Shaping a nanobody against a single-stranded DNA-binding protein

An arginine, long, positively charged and able to donate several hydrogen bonds, sits among aromatic side chains on the strands of the single-stranded DNA-binding protein from Mesomycoplasma. That protein is the target here, and the binder is a nanobody. Every structure is predicted, and every change in binding is a computational model's judgment of those structures, not a measurement.

The target sequence is: MLNKTFVIGEIVSNITTGQTGPSNLTFARFKIEVKNKNNQKPTNFFVIGFGSKTKIANEVTVGDLVFIQGQVGLSSFQNEKQERIFYQEIKIEDYQIISKKPAKIEHPSQLKTHIEIDKQQQNKIFHEIFPDFE

The starting nanobody is: EVQLVESGGGLVQPGGSLRLSCAASGFIFSDNPTSWVRQAPGKGLEWIGRINSSGSTAYNPSLESLVTISRDNSKNTLYLQMNSLRAEDTATYYCARSAIDPDFPGPRPLYWGQGTTVTVSS

Co-folded model of the target and the binder:
């Protein structure tokens, strides 16, 4: 049986951290957006990391491009009507930061410069992370 | 610093009643949802219920007739009233502060107290 998922996407939510219970097992969760080809609507994925994978919360912020390797799991909660609601999320097994969003920019000329650098940096980082794609 | 401290646990006979307290510091209950959760020995966590910022409550349907959640905002304290206690209600009881994030389908607990132990035994 195989349950593996690989995505590269932009972080589009704040990173929320907390504890799953009184036993101090920590989590970090966020949402990523993956742009699809052919003018299709982007796809959002909920992502969660536990224990040592919560380090990602200290390394990334909204706008960063990340590679996530993990398994799709089912999570649930009980709503105010006492109904159990289920949703899918990616449990992080490994991650890599592909590129960092530039510092907040108030002027368009500064934004254009950072965008151009990010594209070149993203291509370089991809080959460093996936050398076997040669 | 956010802290949650449960109290009021102890030994109680079957059929008895008990009121647990959760004192909060570092935040105000009226700003965030807070839950009661219990864990029986050797079992997983079981959600009991919650009170949201407006004071509205929701309960686990299997426990709804046995428990009542309330709070006193002037004392920054959350309460769990339990009635008609049974041996199966023996557990460690925790309060947990949750956050609601509109970017996500549901809340997740962020902070937990150390718990207070309730033993129902004759």

Residues are numbered sequentially along each chain, not by an antibody scheme. Each variant is made from the best design so far, called the reference, and compared with it.

Is Arg108Ala, in the binder's CDR3 loop, an upgrade? The starting design cannot be placed reliably on the target, so Arg108 has no assignable contacts. The prediction is yes, an upgrade, and this variant becomes the reference. A defined pose appears, with Ala108 grazing target Thr16, Phe27 and Arg29. Removing a long, positive side chain may relieve crowding or repulsion near Arg29.

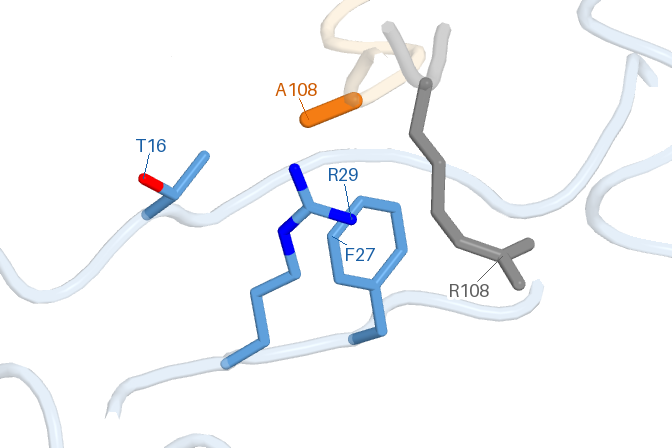
Arg108Ala is shown with the old binder laid onto the new pose, the old side chain gray, the new one orange, and target Thr16, Phe27 and Arg29 blue. Throughout, dashed lines are the polar contacts of just the one model drawn; the description keeps to bonds found in a majority of the models.

How does Ala108Trp change affinity for the target? The alanine lies lightly against target Thr16, Phe27 and Arg29. The model suggests that the substitution probably lowers affinity, so Ala108 stays. The pose becomes uncertain, perhaps because the loop cannot easily accommodate a bulky indole here.

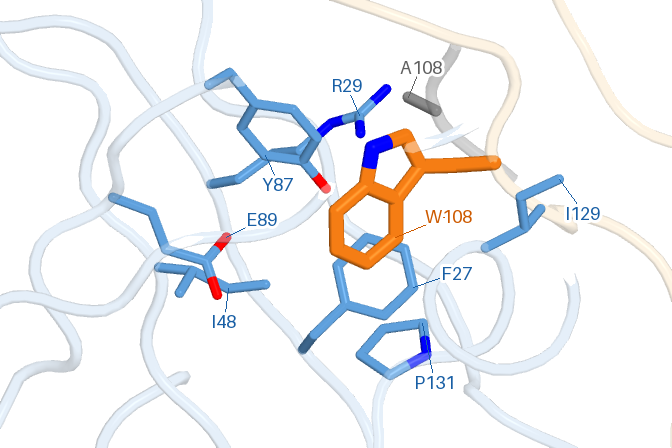
Ala108Trp is shown with target residues including Phe27, Arg29 and Tyr87.

Are Phe104His and Pro107Leu together likely to make the binder stickier? In CDR3, Phe104 rests on target Arg29, Phe30 and Phe46, and Pro107 on target Phe77. No, it is predicted to be far less sticky, and both are dropped. No dependable pose remains. A smaller, more polar ring or the loss of proline's stiffness could be responsible, but the pair does not separate them.

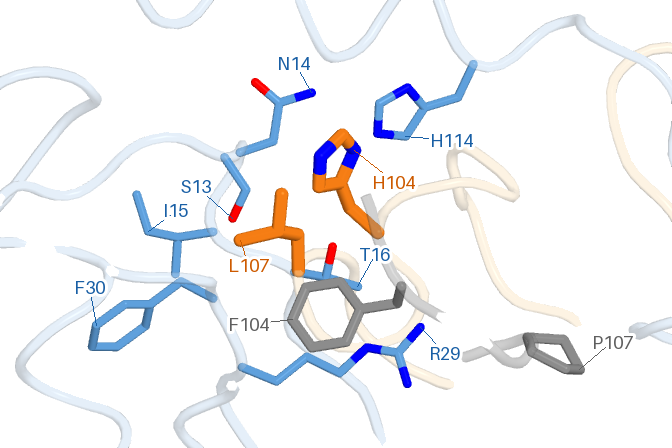
Phe104His and Pro107Leu are laid onto the earlier pose, with target residues including Thr16, Arg29 and Phe30.

Is binding up, down or flat after Ala96Trp? Ala96, at the base of CDR3, has no consistent contact with the target. Predicted binding is down, and the reference stands. The binder no longer settles into a clear position, possibly because a large side chain here disturbs the loop's footing.

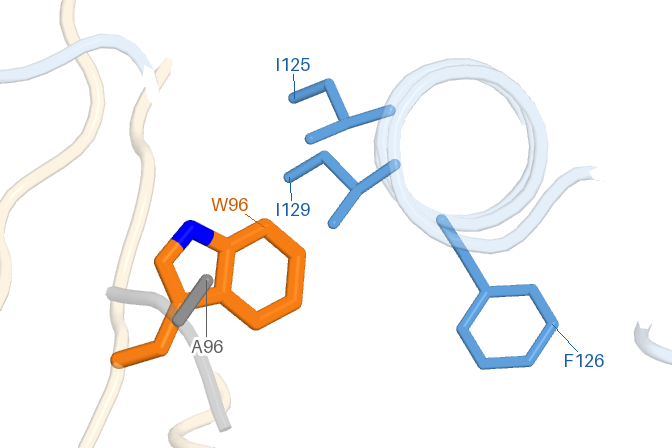
Ala96Trp is shown with target Ile125, Phe126 and Ile129.

Does Ala108Phe render the binder less effective? It replaces the methyl group that skims target Thr16, Phe27 and Arg29. Yes, binding is computed to be less effective, and alanine is retained. As with tryptophan, the pose is unresolved, which suggests that this loop prefers a small residue here even when charge is not at issue.

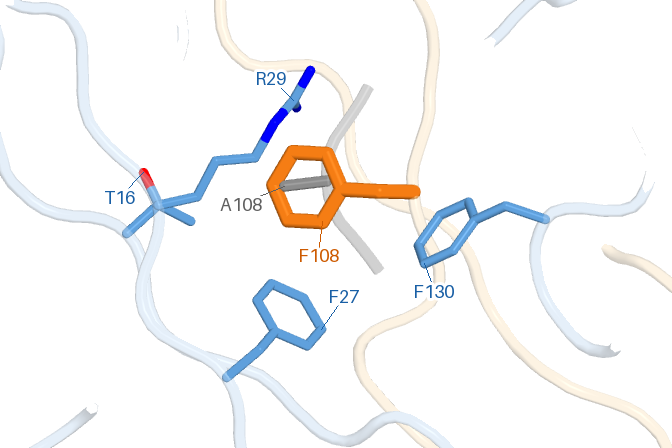
Ala108Phe is shown with target Thr16, Phe27, Arg29 and Phe130.

Would one anticipate the Phe104Tyr variant to bind less well than the reference? The binder's phenyl ring sits against target Arg29, Phe30 and Phe46. No, better binding is predicted, and Tyr104 is carried forward. It keeps those contacts, reaches target Val47 and hydrogen-bonds to target Glu89, whose carboxylate plausibly suits the new hydroxyl.

The pose also shifts. Binder Asp101 meets target Thr16, binder Pro102 meets target Gln121, and the backbone of binder Pro107 bonds to Arg29. Meanwhile binder Asp103 loses target Ser13 and a salt bridge to target Lys31, and binder Pro105 leaves target Phe77.

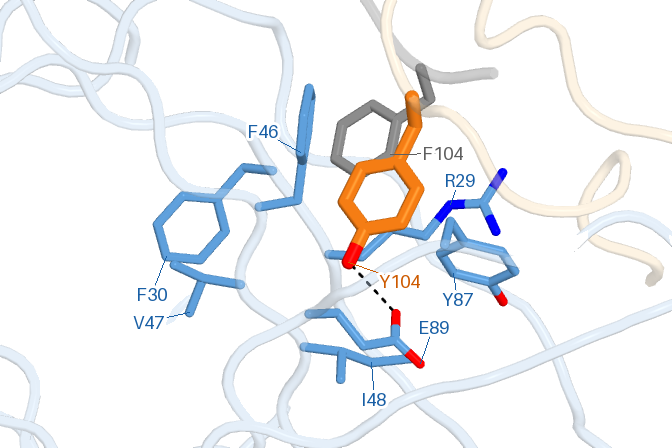
Phe104Tyr is shown with target residues including Arg29, Phe30, Phe46, Val47 and Glu89.

Is Ser53Thr, in CDR2, an upgrade? The serine hydrogen-bonds to target Gln122. Yes, it is a modelled upgrade and joins the reference. Thr53 only brushes target Ile117, the pose moves, and binder Pro102 parts from target Gln121. These contacts do not explain the gain.

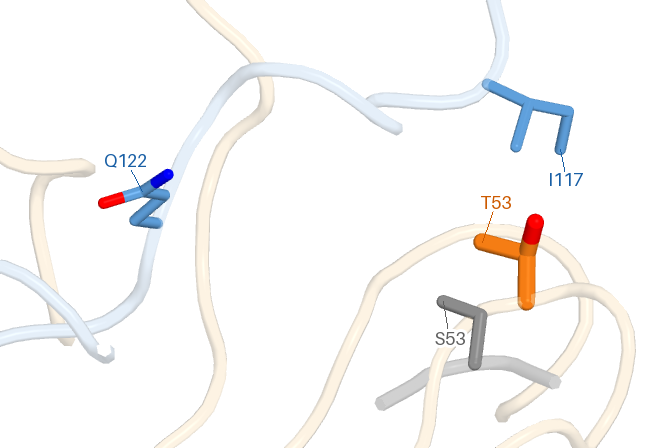
Ser53Thr is shown with target Ile117 and Gln122.

How does Gly106Ala change affinity? This CDR3 glycine makes only glancing contact with target Arg29, Phe77 and Tyr87. The substitution is predicted to lower it, so glycine stays. Ala106 fits against Phe77 and Tyr87, and its backbone bonds to Arg29. The binder shifts, however, and despite some new contacts elsewhere, its Asp101 loses packing on target Thr16, its Tyr104 a bond to the target Val47 backbone, and its Pro107 contact with Tyr87. In this reference, the rearrangement may cost more than the methyl gains.

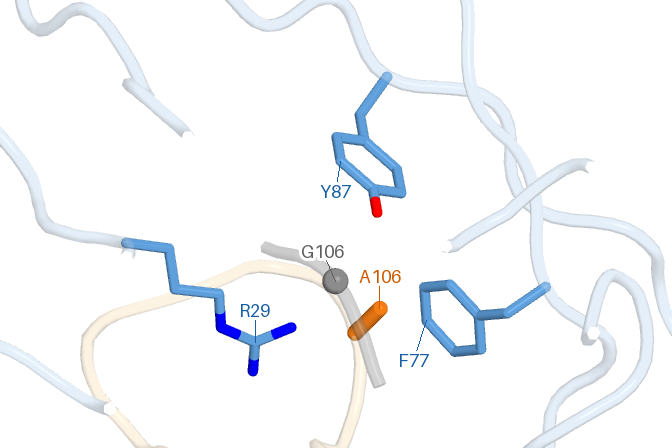
Gly106Ala is shown with target Arg29, Phe77 and Tyr87.

Are Pro109Tyr and Leu110Asp, both in CDR3, likely to make the binder stickier? Pro109 lies on target Phe27 and Arg29, while Leu110 forms a backbone-to-backbone hydrogen bond with target Gln19. Yes, the pair is predicted to be stickier, and both are kept. In a shifted pose, Tyr109 takes over the Gln19 bond and Asp110 skims target Thr17, Gly18 and Gln19. Binder Tyr104 gains target Tyr87 and the binder's Pro105 backbone bonds to Arg29, while binder Tyr111 leaves Thr17. The loop may sit better in this register, though neither substitution can be credited alone.

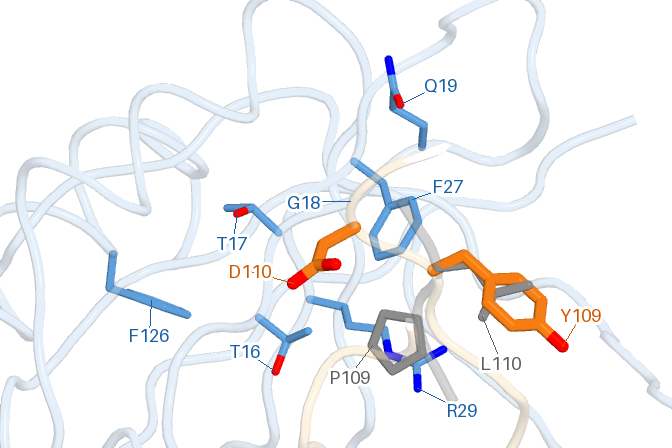
Pro109Tyr and Leu110Asp are shown with target residues including Thr17, Gln19, Phe27 and Arg29.

Up, down or flat: where does binding go after Tyr104Trp? The tyrosine nestles among target Arg29, Phe30, Phe46, Val47 and Tyr87, hydrogen-bonding to Glu89 and the Val47 backbone. Computed binding goes sharply down, and Tyr104 remains. Tryptophan lies against the same neighbors and bonds to Tyr87, but lacks the tyrosine's hydrogen bonds, and binder Trp47 loses target Glu80. Filling this space is apparently not enough without a suitably placed polar group.

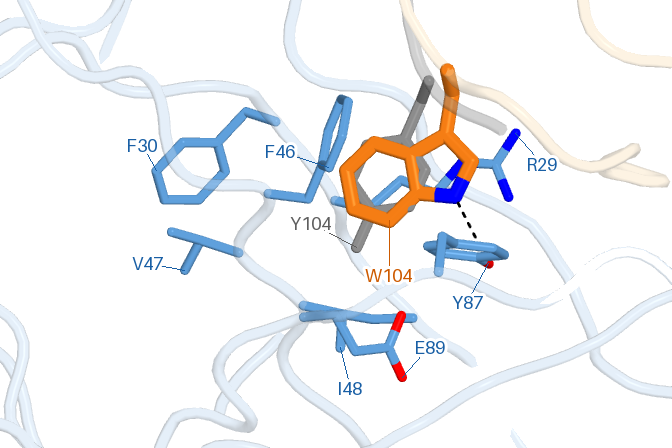
Tyr104Trp is shown with target residues including Arg29, Phe46, Val47, Tyr87 and Glu89.

Do Tyr104Phe and Ala108Tyr together render the binder less effective? Tyr104 bonds to target Glu89 and Val47 from its aromatic surroundings, and Ala108 now rests on target Phe27. Yes, modelled binding is far less effective, and neither is adopted. Phe104 retains only target Arg29, Phe30 and Phe46, while Tyr108 finds room against target Thr16, Phe27 and Arg29. The pose shifts, and binder Asp101 loses its salt bridge to Arg29. The missing hydroxyl, the added bulk or both could be at fault.

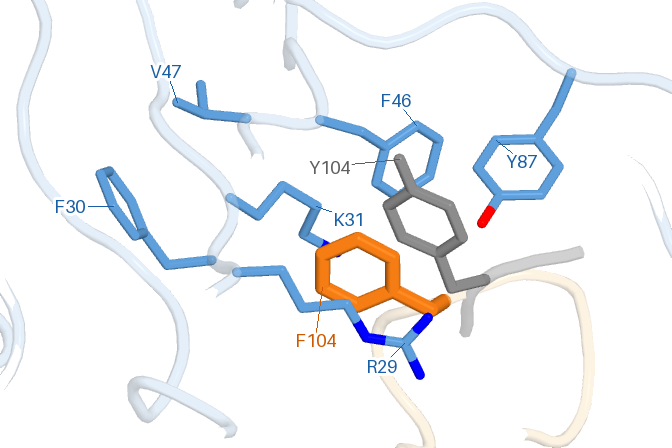
Tyr104Phe is shown with the old binder laid onto the new pose, beside target residues including Arg29, Phe30 and Phe46.

Would one anticipate the Ala99Leu variant to bind less well than the reference? Ala99, in CDR3, just reaches target Thr16 and Thr17. No, comparable binding is predicted, and the reference is unchanged. Leucine grazes the same residues and target Gly18, while binder Trp112 gains target Thr20 and binder Trp47 loses target Glu80. This polar edge seems to offer a larger hydrophobic group little to bury itself against.

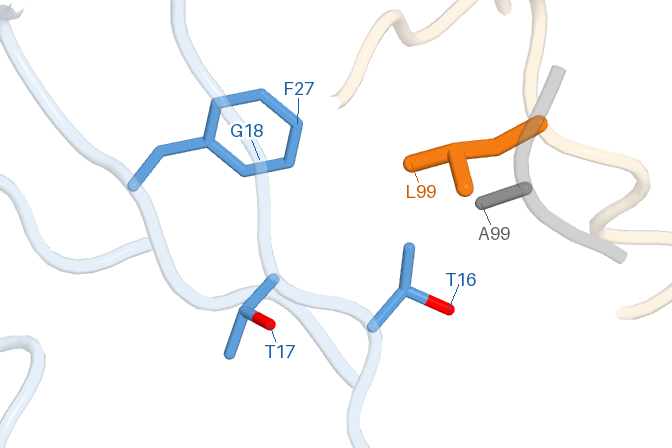
Ala99Leu is shown with target Thr16, Thr17, Gly18 and Phe27.

Is Asp101Leu with Gly106Gln an upgrade? In CDR3, Asp101 hydrogen-bonds to target Thr16 and forms a salt bridge with target Arg29, which also bonds to the Gly106 backbone. No, the prediction is a large downgrade, and both are set aside. Gln106 keeps the backbone bond, adds hydrogen bonds to target Arg29 and Tyr87, and leans on Phe77 and Tyr87 in an altered pose. Leu101 merely brushes target Asn14 and Thr16. Losing the charge pair may outweigh the glutamine's contacts, although neither substitution is tested alone.

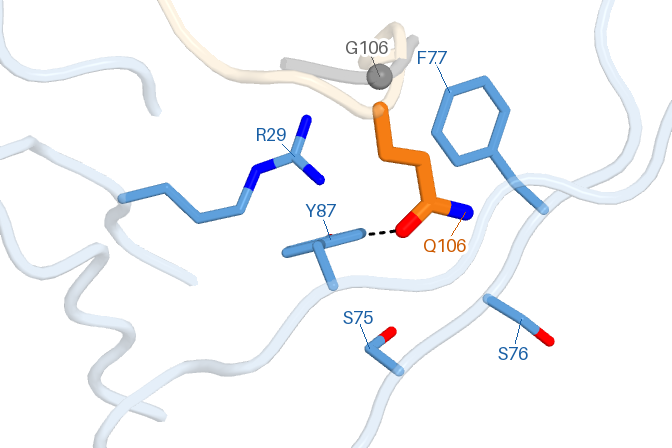
Gly106Gln is shown with the old binder laid onto the new pose, beside target residues including Arg29, Phe77 and Tyr87.

How does Tyr104Phe by itself change affinity? It removes only the hydroxyl from the ring that bonds to target Glu89 and the Val47 backbone. Affinity is expected to fall steeply, so tyrosine stays. Phenylalanine still contacts target Arg29, Phe30, Phe46 and Tyr87, but those hydrogen bonds vanish, as does the one from binder Pro105 to Arg29. This points to the hydroxyl, whose loss could also suffice to explain the earlier result with Ala108Tyr.

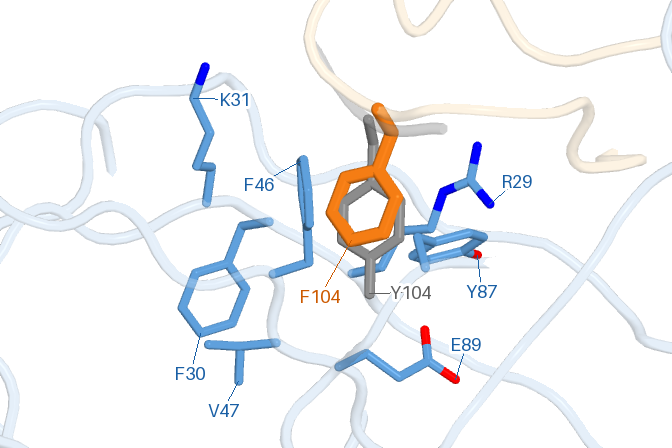
Tyr104Phe is shown with target residues including Arg29, Phe46, Val47, Tyr87 and Glu89.

Are Ile100Asp and Gly106Ala likely to make the binder stickier? In CDR3, Ile100 lightly meets target Thr16, and the Gly106 backbone bonds to target Arg29. Yes, it is likely stickier according to the model, and both enter the reference. Asp100 remains marginal at Thr16, while Ala106 keeps the backbone bond and settles against target Phe77 and Tyr87. Binder Tyr104 loses target Val47 but holds Glu89, and binder Pro105 loses its bond to Arg29.

Gly106Ala alone is unfavorable in the earlier reference, but here the pose holds. The difference may come from Asp100 or from the intervening substitutions at binder positions 109 and 110.

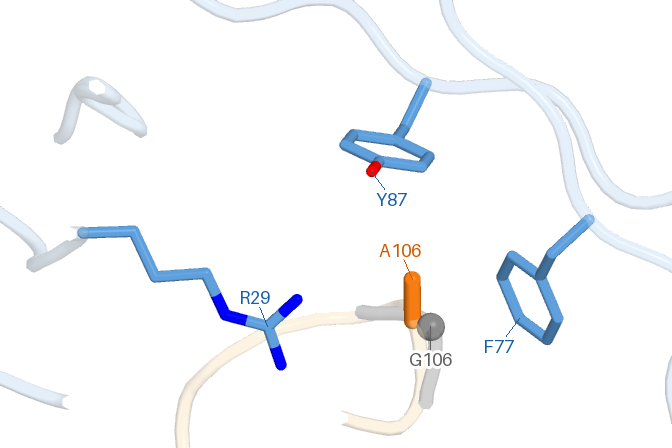
Gly106Ala is shown beside target Arg29, Phe77 and Tyr87.

Is binding up, down or flat after Tyr104Leu and Pro105Leu? Tyr104 contacts target Arg29, Phe30, Phe46 and Tyr87 and bonds to Glu89, while Pro105 shares Phe46 and Tyr87. Predicted binding is far down, and the pair is discarded. The model finds no trustworthy placement, plausibly because the ring, its hydroxyl and the neighboring backbone constraint all disappear at once.

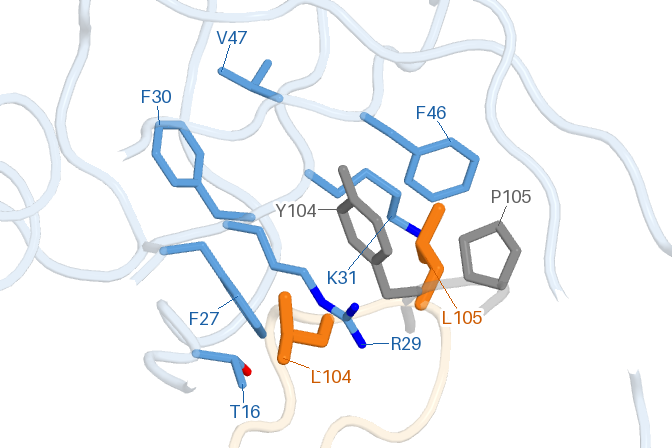
Tyr104Leu and Pro105Leu are laid onto the earlier pose, with target residues including Arg29, Phe30 and Phe46.

Does Tyr104Ser render the binder less effective? The tyrosine spans target Arg29, Phe30, Phe46 and Tyr87 to reach Glu89. Yes, binding is predicted to be much less effective, and the reference stands. Serine scarcely reaches Arg29, and binder Asp101 trades its hold on target Thr16 and Arg29 for a bond to target Asn14. A hydroxyl seems useful here only with a ring to fill the space and carry it to its partner.

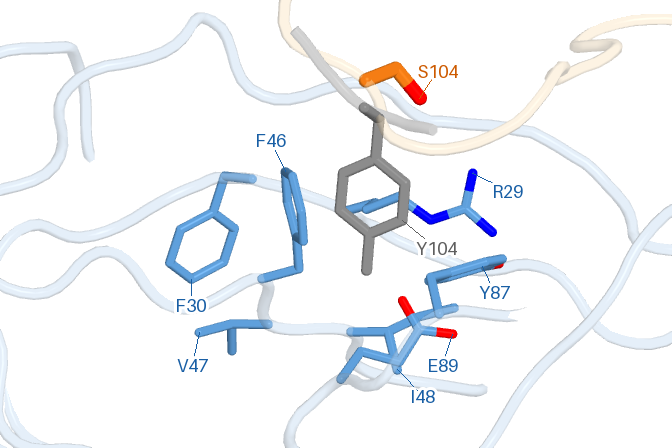
Tyr104Ser is shown with target residues including Arg29, Phe46, Tyr87 and Glu89.

The best design overall carries Ser53Thr, Ile100Asp, Phe104Tyr, Gly106Ala, Arg108Ala, Pro109Tyr and Leu110Asp. It has a confidently modelled interface and is predicted to bind far better than the start.

Its sequence is: EVQLVESGGGLVQPGGSLRLSCAASGFIFSDNPTSWVRQAPGKGLEWIGRINTSGSTAYNPSLESLVTISRDNSKNTLYLQMNSLRAEDTATYYCARSADDPDYPAPAYDYWGQGTTVTVSS

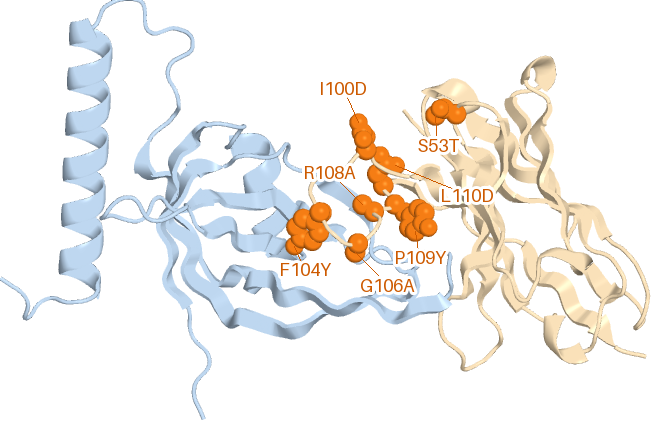
The whole final complex is shown with the target pale blue, the binder pale orange and the side chains that differ from the start as orange spheres.

The predictions favor a CDR3 that surrounds target Arg29 and covers the nearby aromatic residues. The clearest preference is tyrosine at binder position 104, with its ring against target Arg29, Phe30, Phe46 and Tyr87 and its hydroxyl toward Glu89. An aspartate at binder position 101 pairs with Arg29 and bonds to target Thr16, while the binder backbone at 106 and 107 offers the arginine further hydrogen bonds. The binder's compact Pro105, Ala106 and Pro107 cover target Phe46, Phe77 and Tyr87, and its small Ala108 rests on target Phe27.

Around this core, the binder's Tyr109 backbone and Trp112 hold target Gln19, and its Leu45, Tyr94 and Trp112 meet target Pro22. Its Arg50 forms a salt bridge with target Glu80, which its Trp47 also touches.

The predictions disfavor replacing binder Tyr104, even with another aromatic residue, as well as arginine or a large ring at 108 and tryptophan at 96. With less certainty, since the evidence comes from paired substitutions, they favor keeping the acid at 101 and the prolines at 105 and 107, and they support alanine at 106 only alongside the loop's other substitutions.